A binder for this site has to satisfy two kinds of chemistry at once. On the target, a DUF427 domain-containing protein from Burkholderiales, proline and aromatic rings offer greasy surface to cover, but they lie among histidines and charged side chains that are costly to bury without a partner. All structures and outcomes here were computed, with each effect on binding judged from a model of the interface and none measured.

Target sequence: MPETPAKSPGHREHPEHRVVESRVAGRMTVELGGTCLADSRDVVRLEEDGHPARFYFPRDDVQMQFLKPSSTTTTCPFKGRASYFSLRTEGAKADDAVWSYEEPYAEHVGLTGRLAFDESTSEALLIRSLP

Starting binder, a 64-residue minibinder: SRALREIRRRLRKYLKSGSGEDLEMLVLYTKREYKRTGDKKILRYLKRAERLREEYERKNGAFP

Co-folded model of the target and the binder:
Amino acid sequence: MPETPAKSPGHREHPEHRVVESRVAGRMTVELGGTCLADSRDVVRLEEDGHPARFYFPRDDVQMQFLKPSSTTTTCPFKGRASYFSLRTEGAKADDAVWSYEEPYAEHVGLTGRLAFDESTSEALLIRSLP
Amino acid sequence: SRALREIRRRLRKYLKSGSGEDLEMLVLYTKREYKRTGDKKILRYLKRAERLREEYERKNGAFP
């Protein structure tokens, strides 16, 4: 039998800490140096106390050929283990600019396999919201 | 106090591990205890923990 996802130790210890998922109503795009990396109307917004909003794109809407797997991982006590990708286009790069929760904790299964982009890794990396 | 002992334990744990998870748990616990108590000793630890978090983000990028 498949195992259910583990419950978050972070949410268990800090039930008051808000980590809230919602659907973005419109279209969002991601570009690196003018190259389109993502374009989606199926984006999940994640809002977490004390952190900027993050936008999680479905892989089907992302140009995966520009994403190179990284050995970097981190662990969030609320969401689980994040795996990272670096971005490589013909004219630009951004190391560890993208993460995904492949096996998030049970409270956040809505993030599974989606990709989030970190604008702080490059001035050329831009996330835009459109109507 | 019990809160201060736990805060110090979490701080030592983060200083050994360097992990973002330990740092987040230190910050959250310390902030909650400061909100509950108003204890100025806890406030000093909270300020230190928040500086460590800023340093971590400069070095390692934003928390995912």

In the starting model, the binder's second helix lay across the target's His14, Pro77 and Phe78, while its C-terminal tail reached Lys79, Trp99 and Tyr101.

The first trial, E21Y/E24M, replaced two glutamates on that helix. Both touched the target's Pro77, and Glu21 also met Thr75. Predicted affinity rose sharply, and both replacements were kept. Tyr21 added the target's Cys76 to its contacts and Met24 added Phe78, while the binder's Ala62 gained a backbone hydrogen bond to the target's Asp118. Uncharged side chains probably suited this largely nonpolar patch better than carboxylates, which prefer water.

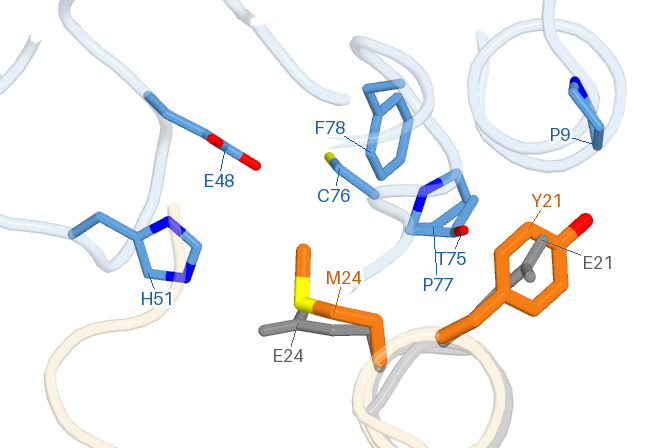
E21Y/E24M near the target's Thr75, Cys76, Pro77 and Phe78, with old side chains gray, new ones orange and target residues blue. Only one of the repeated predictions is pictured each time, with dashes for its possible hydrogen bonds; some don't hold up in repeat predictions, and the text doesn't count them.

R53M/R58E came next, on the third helix. Arg53 hydrogen-bonded to the target's His51 and the backbone of Gly50, whereas Arg58 had no lasting contact. The modelled interaction got stronger, making this the best design so far. Neither new residue held onto the target, though the binder's Ala62 now rested against the target's Trp99. The contacts offer little explanation beyond that small shift.

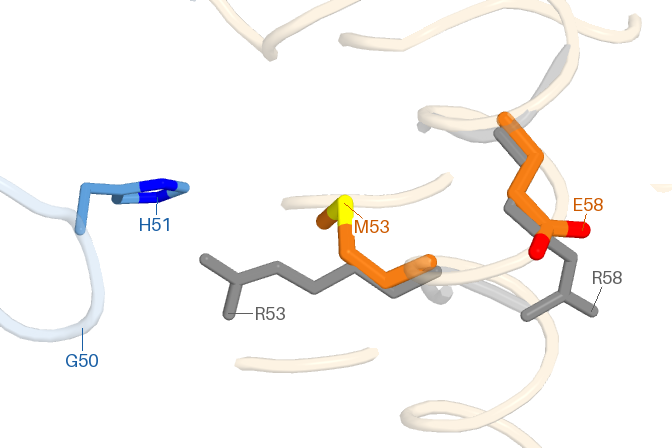
R53M/R58E with the target's Gly50 and His51.

R10K/F63N/P64S altered the first helix and the tail. Arg10 formed a salt bridge with the target's Glu13. Phe63 leaned on His51 and Cys76, its backbone bonded to Arg54, and Pro64 sat against Ala82 and Trp99, its backbone bonded to Lys79 and Tyr101. Predicted affinity fell steeply. The binder could not be placed reliably, perhaps because small polar residues left the tail little to bury.

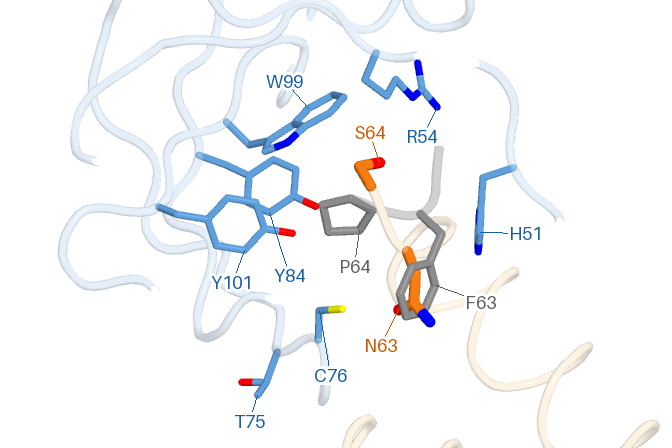
F63N and P64S near the target's His51, Arg54, Trp99 and Tyr101.

F63E/P64V changed only those two tail residues, with their ring contacts to the target's His51 and Trp99. The modelled interaction became much weaker. Glu63 reached into Pro64's former site, pairing with the target's Lys79 and bonding to Tyr101, while Val64 merely grazed Thr75 and Cys76. The tail had apparently slipped out of register, and a new salt bridge did not compensate.

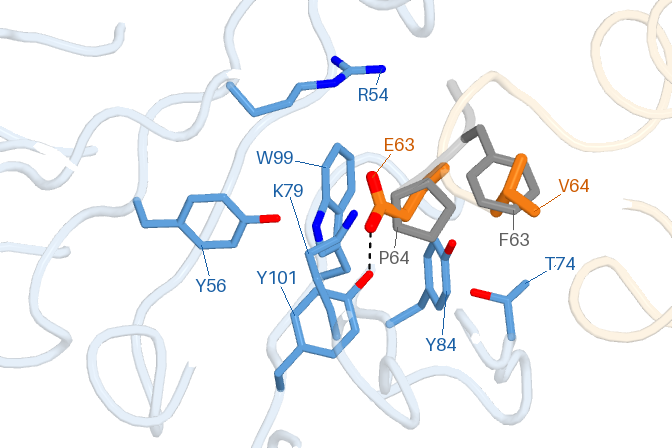
F63E/P64V near the target's Lys79, Trp99 and Tyr101.

In Y21E/E57K/A62P, the outgoing Tyr21 covered the target's Thr75, Cys76 and Pro77, Glu57 brushed His51, and Ala62 touched Trp99 and bonded to Asp118. A large drop in predicted affinity followed. Glu21 lost Cys76, Lys57 made no lasting contact, and Pro62 lost both of alanine's interactions. Proline has no backbone NH to donate, which could explain the missing bond.

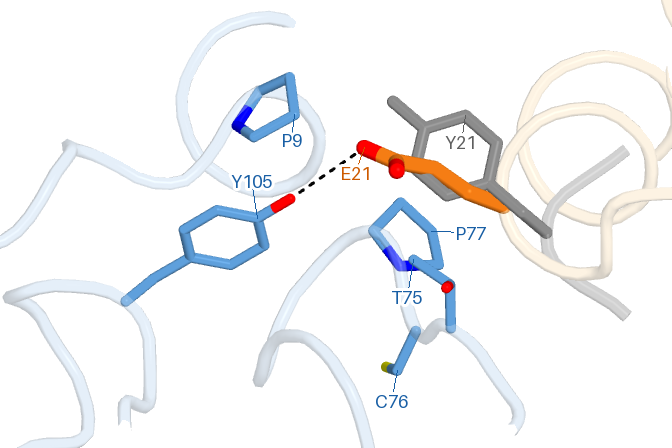
Y21E beside the target's Thr75, Cys76 and Pro77.

Y21L/R32H took the tyrosine off that same patch, along with an arginine that touched the target's His14 and bonded to the Glu13 backbone. The modelled interaction weakened greatly, leaving no trustworthy placement. Leucine may be a poor substitute for a flat ring, but His32 could also have been responsible.

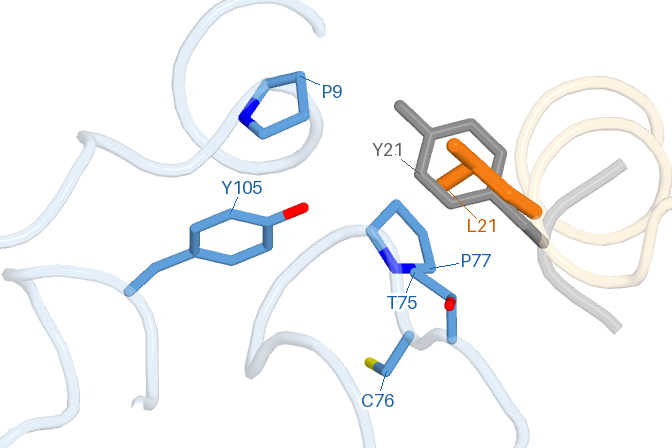
Y21L beside the target's Thr75, Cys76 and Pro77.

R10N/P64I replaced the salt-bridge partner of the target's Glu13 and the proline lying against Trp99. Predicted affinity plunged, and the binder's position became uncertain. Isoleucine is hydrophobic, so the result hinted that proline's compact, rigid shape mattered, although the Arg10 replacement clouded that reading.

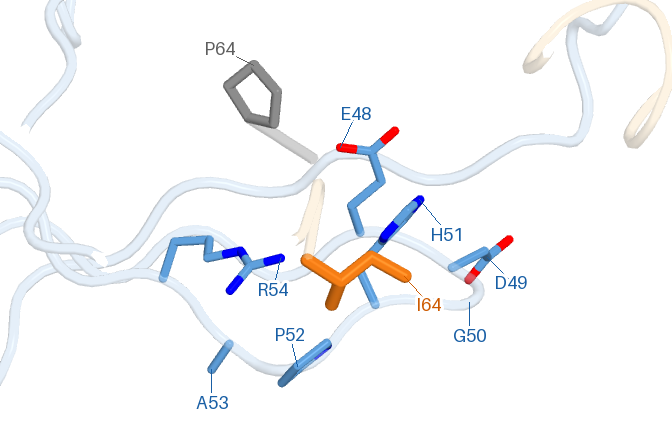
P64I, laid onto the earlier design's pose, near the target's Glu48, His51 and Arg54.

R10N/Y29T/A62H again replaced Arg10, together with Tyr29, which skimmed the target's Glu13 and His14, and Ala62, which met Trp99 and Asp118. The modelled interaction got weaker. Thr29 gained a hydrogen bond to His14, but Asn10 let go of Glu13 and His62 only brushed Arg54. The losses probably outweighed the new bond. Since this variant still docked, Asn10 alone seemed unlikely to explain the preceding collapse.

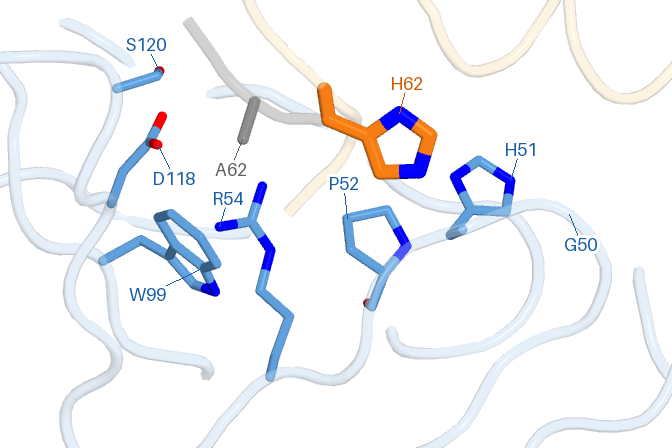
A62H near the target's Arg54, Trp99 and Asp118.

Y21F/M24I/M25L was a conservative set around the target's Pro77, which all three old residues touched. Met24 also reached His51 and Phe78, and Met25 reached Gly10 and Glu13. Predicted affinity fell. Phe21 traded Cys76 for Pro9, while Ile24 and Leu25 kept only Pro77. Branched side chains seemed to lack methionine's flexible reach.

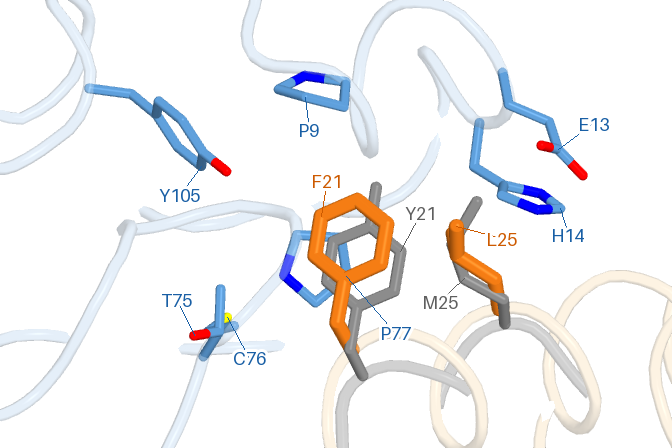
Y21F and M25L near the target's Pro9, Glu13 and Pro77.

Y21E/A62P revisited the tyrosine over the target's Cys76 and the alanine by Trp99, this time leaving Glu57 alone. The modelled interaction was far weaker. Glu21 found a hydrogen bond to the target's Tyr105 but again lost Cys76, and Pro62 touched Asp118 without bonding to it. This pair was therefore enough for a large predicted loss without E57K.

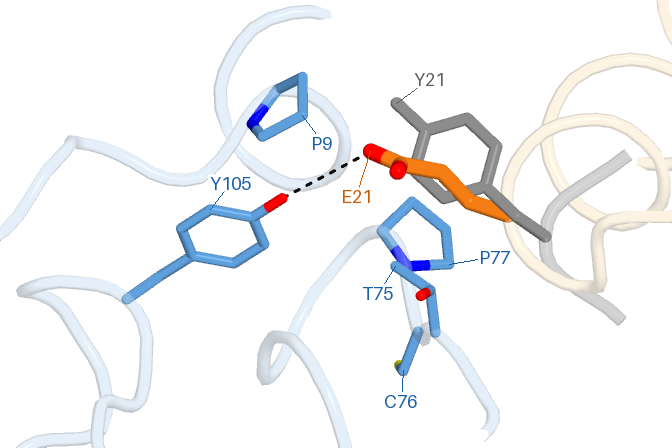
Y21E near the target's Thr75, Pro77 and Tyr105.

M24N/P64Y exchanged the methionine on the target's His51, Pro77 and Phe78 and the proline on Ala82 and Trp99. Predicted affinity dropped heavily, and no dependable complex emerged. Asparagine likely covered the rings poorly, and tyrosine may have been too large for proline's niche.

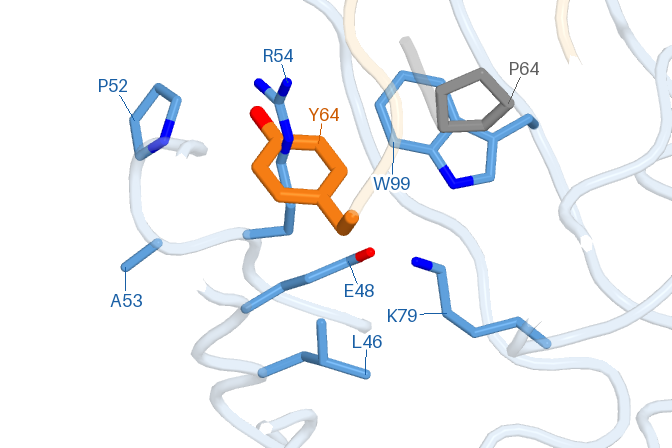
P64Y, laid onto the earlier design's pose, near the target's Arg54, Lys79 and Trp99.

M24A/L28Y changed two residues that shared the target's Phe78, with Leu28 also meeting His14 and His17. The result was a much weaker modelled interaction, with the binder's location in doubt. Shrinking one side chain and enlarging its neighbor may have left a gap beside a crowded spot.

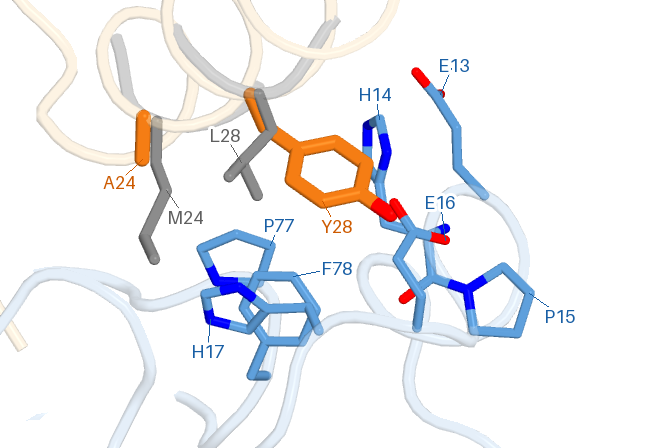
M24A/L28Y, laid onto the earlier design's pose, near the target's His14, His17 and Phe78.

M24L/P64D returned to the methionine over the target's Phe78 and the proline against Trp99. Predicted affinity fell a long way, and the model settled on no convincing arrangement. Aspartate might have paired with the target's Lys79, but it offered little nonpolar surface for Trp99. Leucine's share of the loss remained unknown.

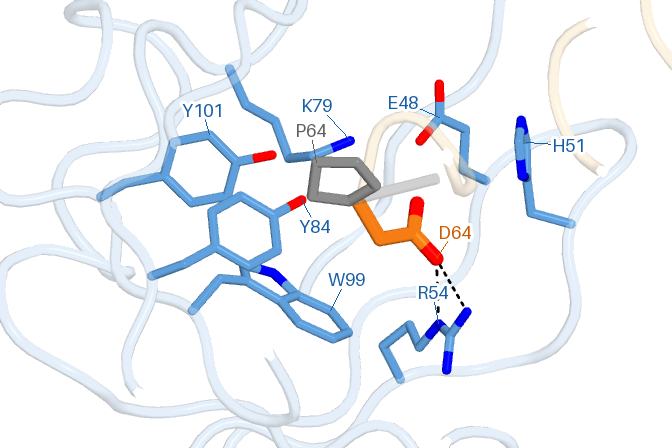
P64D near the target's Lys79, Trp99 and Tyr101.

L28F/R32P/E57D replaced Leu28 and Arg32, both touching the target's His14, and Glu57 at the edge of His51. The modelled interaction weakened severely. With no reliable structure to inspect, plausible causes included proline disrupting the second helix and phenylalanine crowding the histidines.

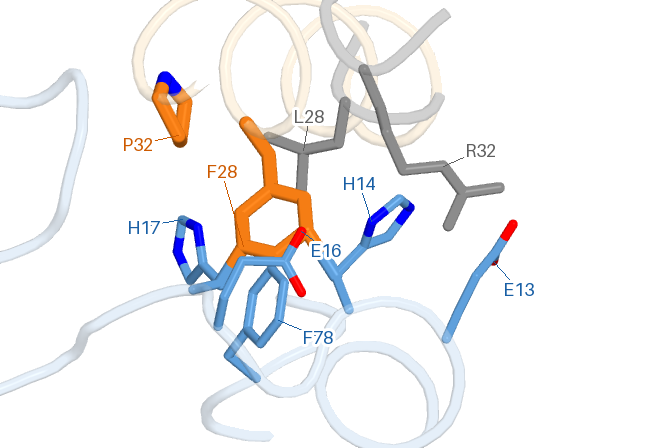
L28F and R32P near the target's His14, His17 and Phe78.

R10K/R32L swapped two arginines that engaged the target's Glu13, Arg10 through its charge and Arg32 through the target's backbone. Predicted affinity declined. Lys10 failed to keep the salt bridge, and Leu32 shifted onto Glu16. The tail also lost its Ala62 contact with Trp99 and its Phe63 bond to Arg54. Positive charge alone seemed insufficient at position 10, where arginine reaches farther.

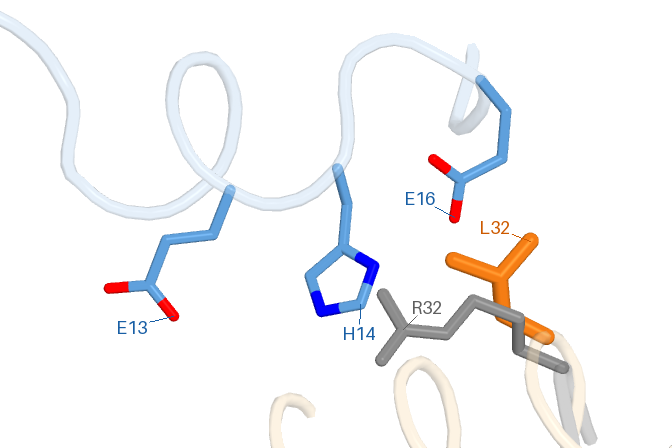
R32L near the target's Glu13, His14 and Glu16.

V27H/R32E/A62V involved a valine with no lasting target contact, the arginine by the target's Glu13 and His14, and the alanine by Trp99 and Asp118. Predicted affinity rose, and all three replacements were carried forward. Val62 kept the Asp118 bond while nestling against Arg54, Trp99 and Asp118. His27 stayed free, and Glu32 lay close to the like-charged Glu16 of the target. Fuller packing at position 62 was the likeliest benefit, though it was never tested alone.

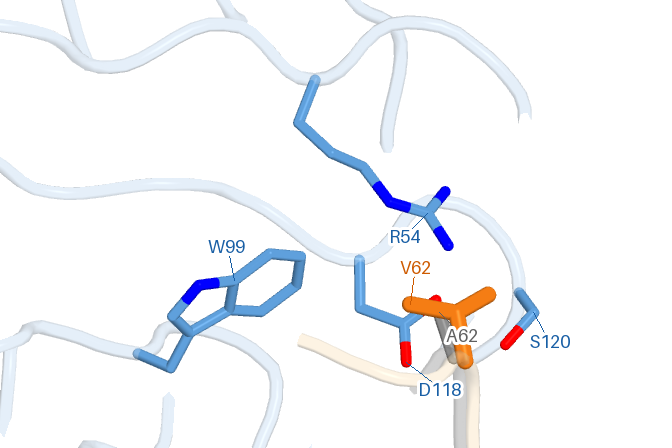
A62V among the target's Arg54, Trp99 and Asp118.

M25K/L28T/G61N started from that design. Met25 touched the target's Glu13, His14 and Pro77, Leu28 covered His14, His17 and Phe78, and Gly61 skimmed Asp118 and Ser120. The modelled interaction got far weaker, and the docking became unreliable. Polar side chains probably undermined the helix's hydrophobic face, and losing glycine may have strained the tail.

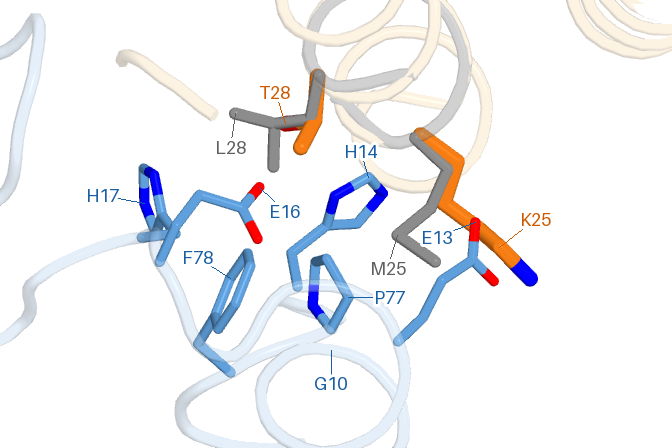
M25K and L28T, laid onto the earlier design's pose, near the target's His14, Pro77 and Phe78.

Y21R/M25I/E57K replaced Tyr21 and Met25, both on the target's Pro77, and Glu57, which lightly touched His51 and Arg54. Predicted affinity sank sharply, with no credible binding geometry. A charge on the Pro77 patch and a shorter, branched neighbor could each have spoiled the fit.

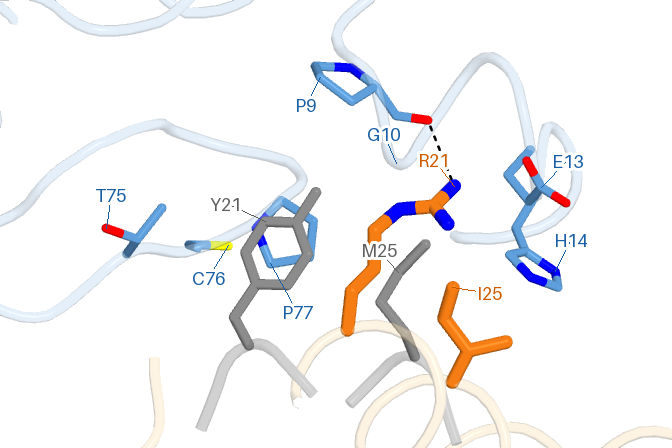
Y21R and M25I near the target's His14, Thr75 and Pro77.

The best design overall carried E21Y/E24M/V27H/R32E/R53M/R58E/A62V. Its modelled interface was confident, and its predicted affinity was far above that of the start.

Final binder: SRALREIRRRLRKYLKSGSGYDLMMLHLYTKEEYKRTGDKKILRYLKRAERLMEEYEEKNGVFP

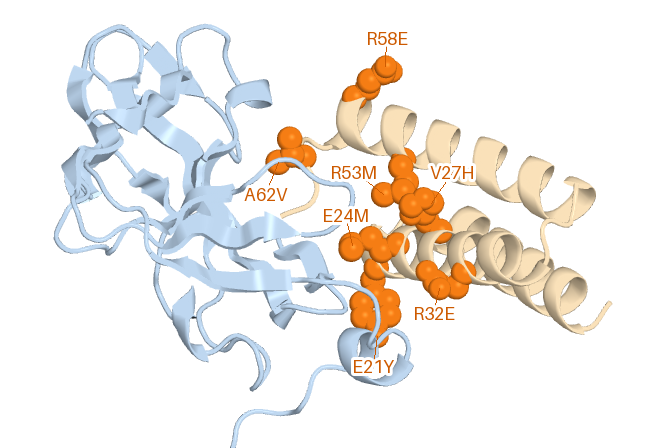
The final complex, with the target pale blue, the binder pale orange and side chains that differ from the start as orange spheres.

The predictions favored a binder with two anchors. One was an uncharged helix face, with Tyr21, flexible Met24 and Met25, and aliphatic Leu28 covering the target's Thr75 to Phe78, His14 and His17. The other was a closely fitted tail: Val62 with its backbone free to bond to the target's Asp118, aromatic Phe63 against His51, and compact Pro64 against Ala82 and Trp99. At the rim, the models preferred the binder's Arg10 paired with the target's Glu13, while the binder's arginines at 32 and 53 were dispensable.

Because replacements always came in groups, these preferences remain inferences. On that footing, the predictions argued against charged or polar residues on the helix face, shorter side chains at 24 and 25, rings at 28, proline at 32 or 62, and any trade of the Phe63 and Pro64 rings for extra polar contacts.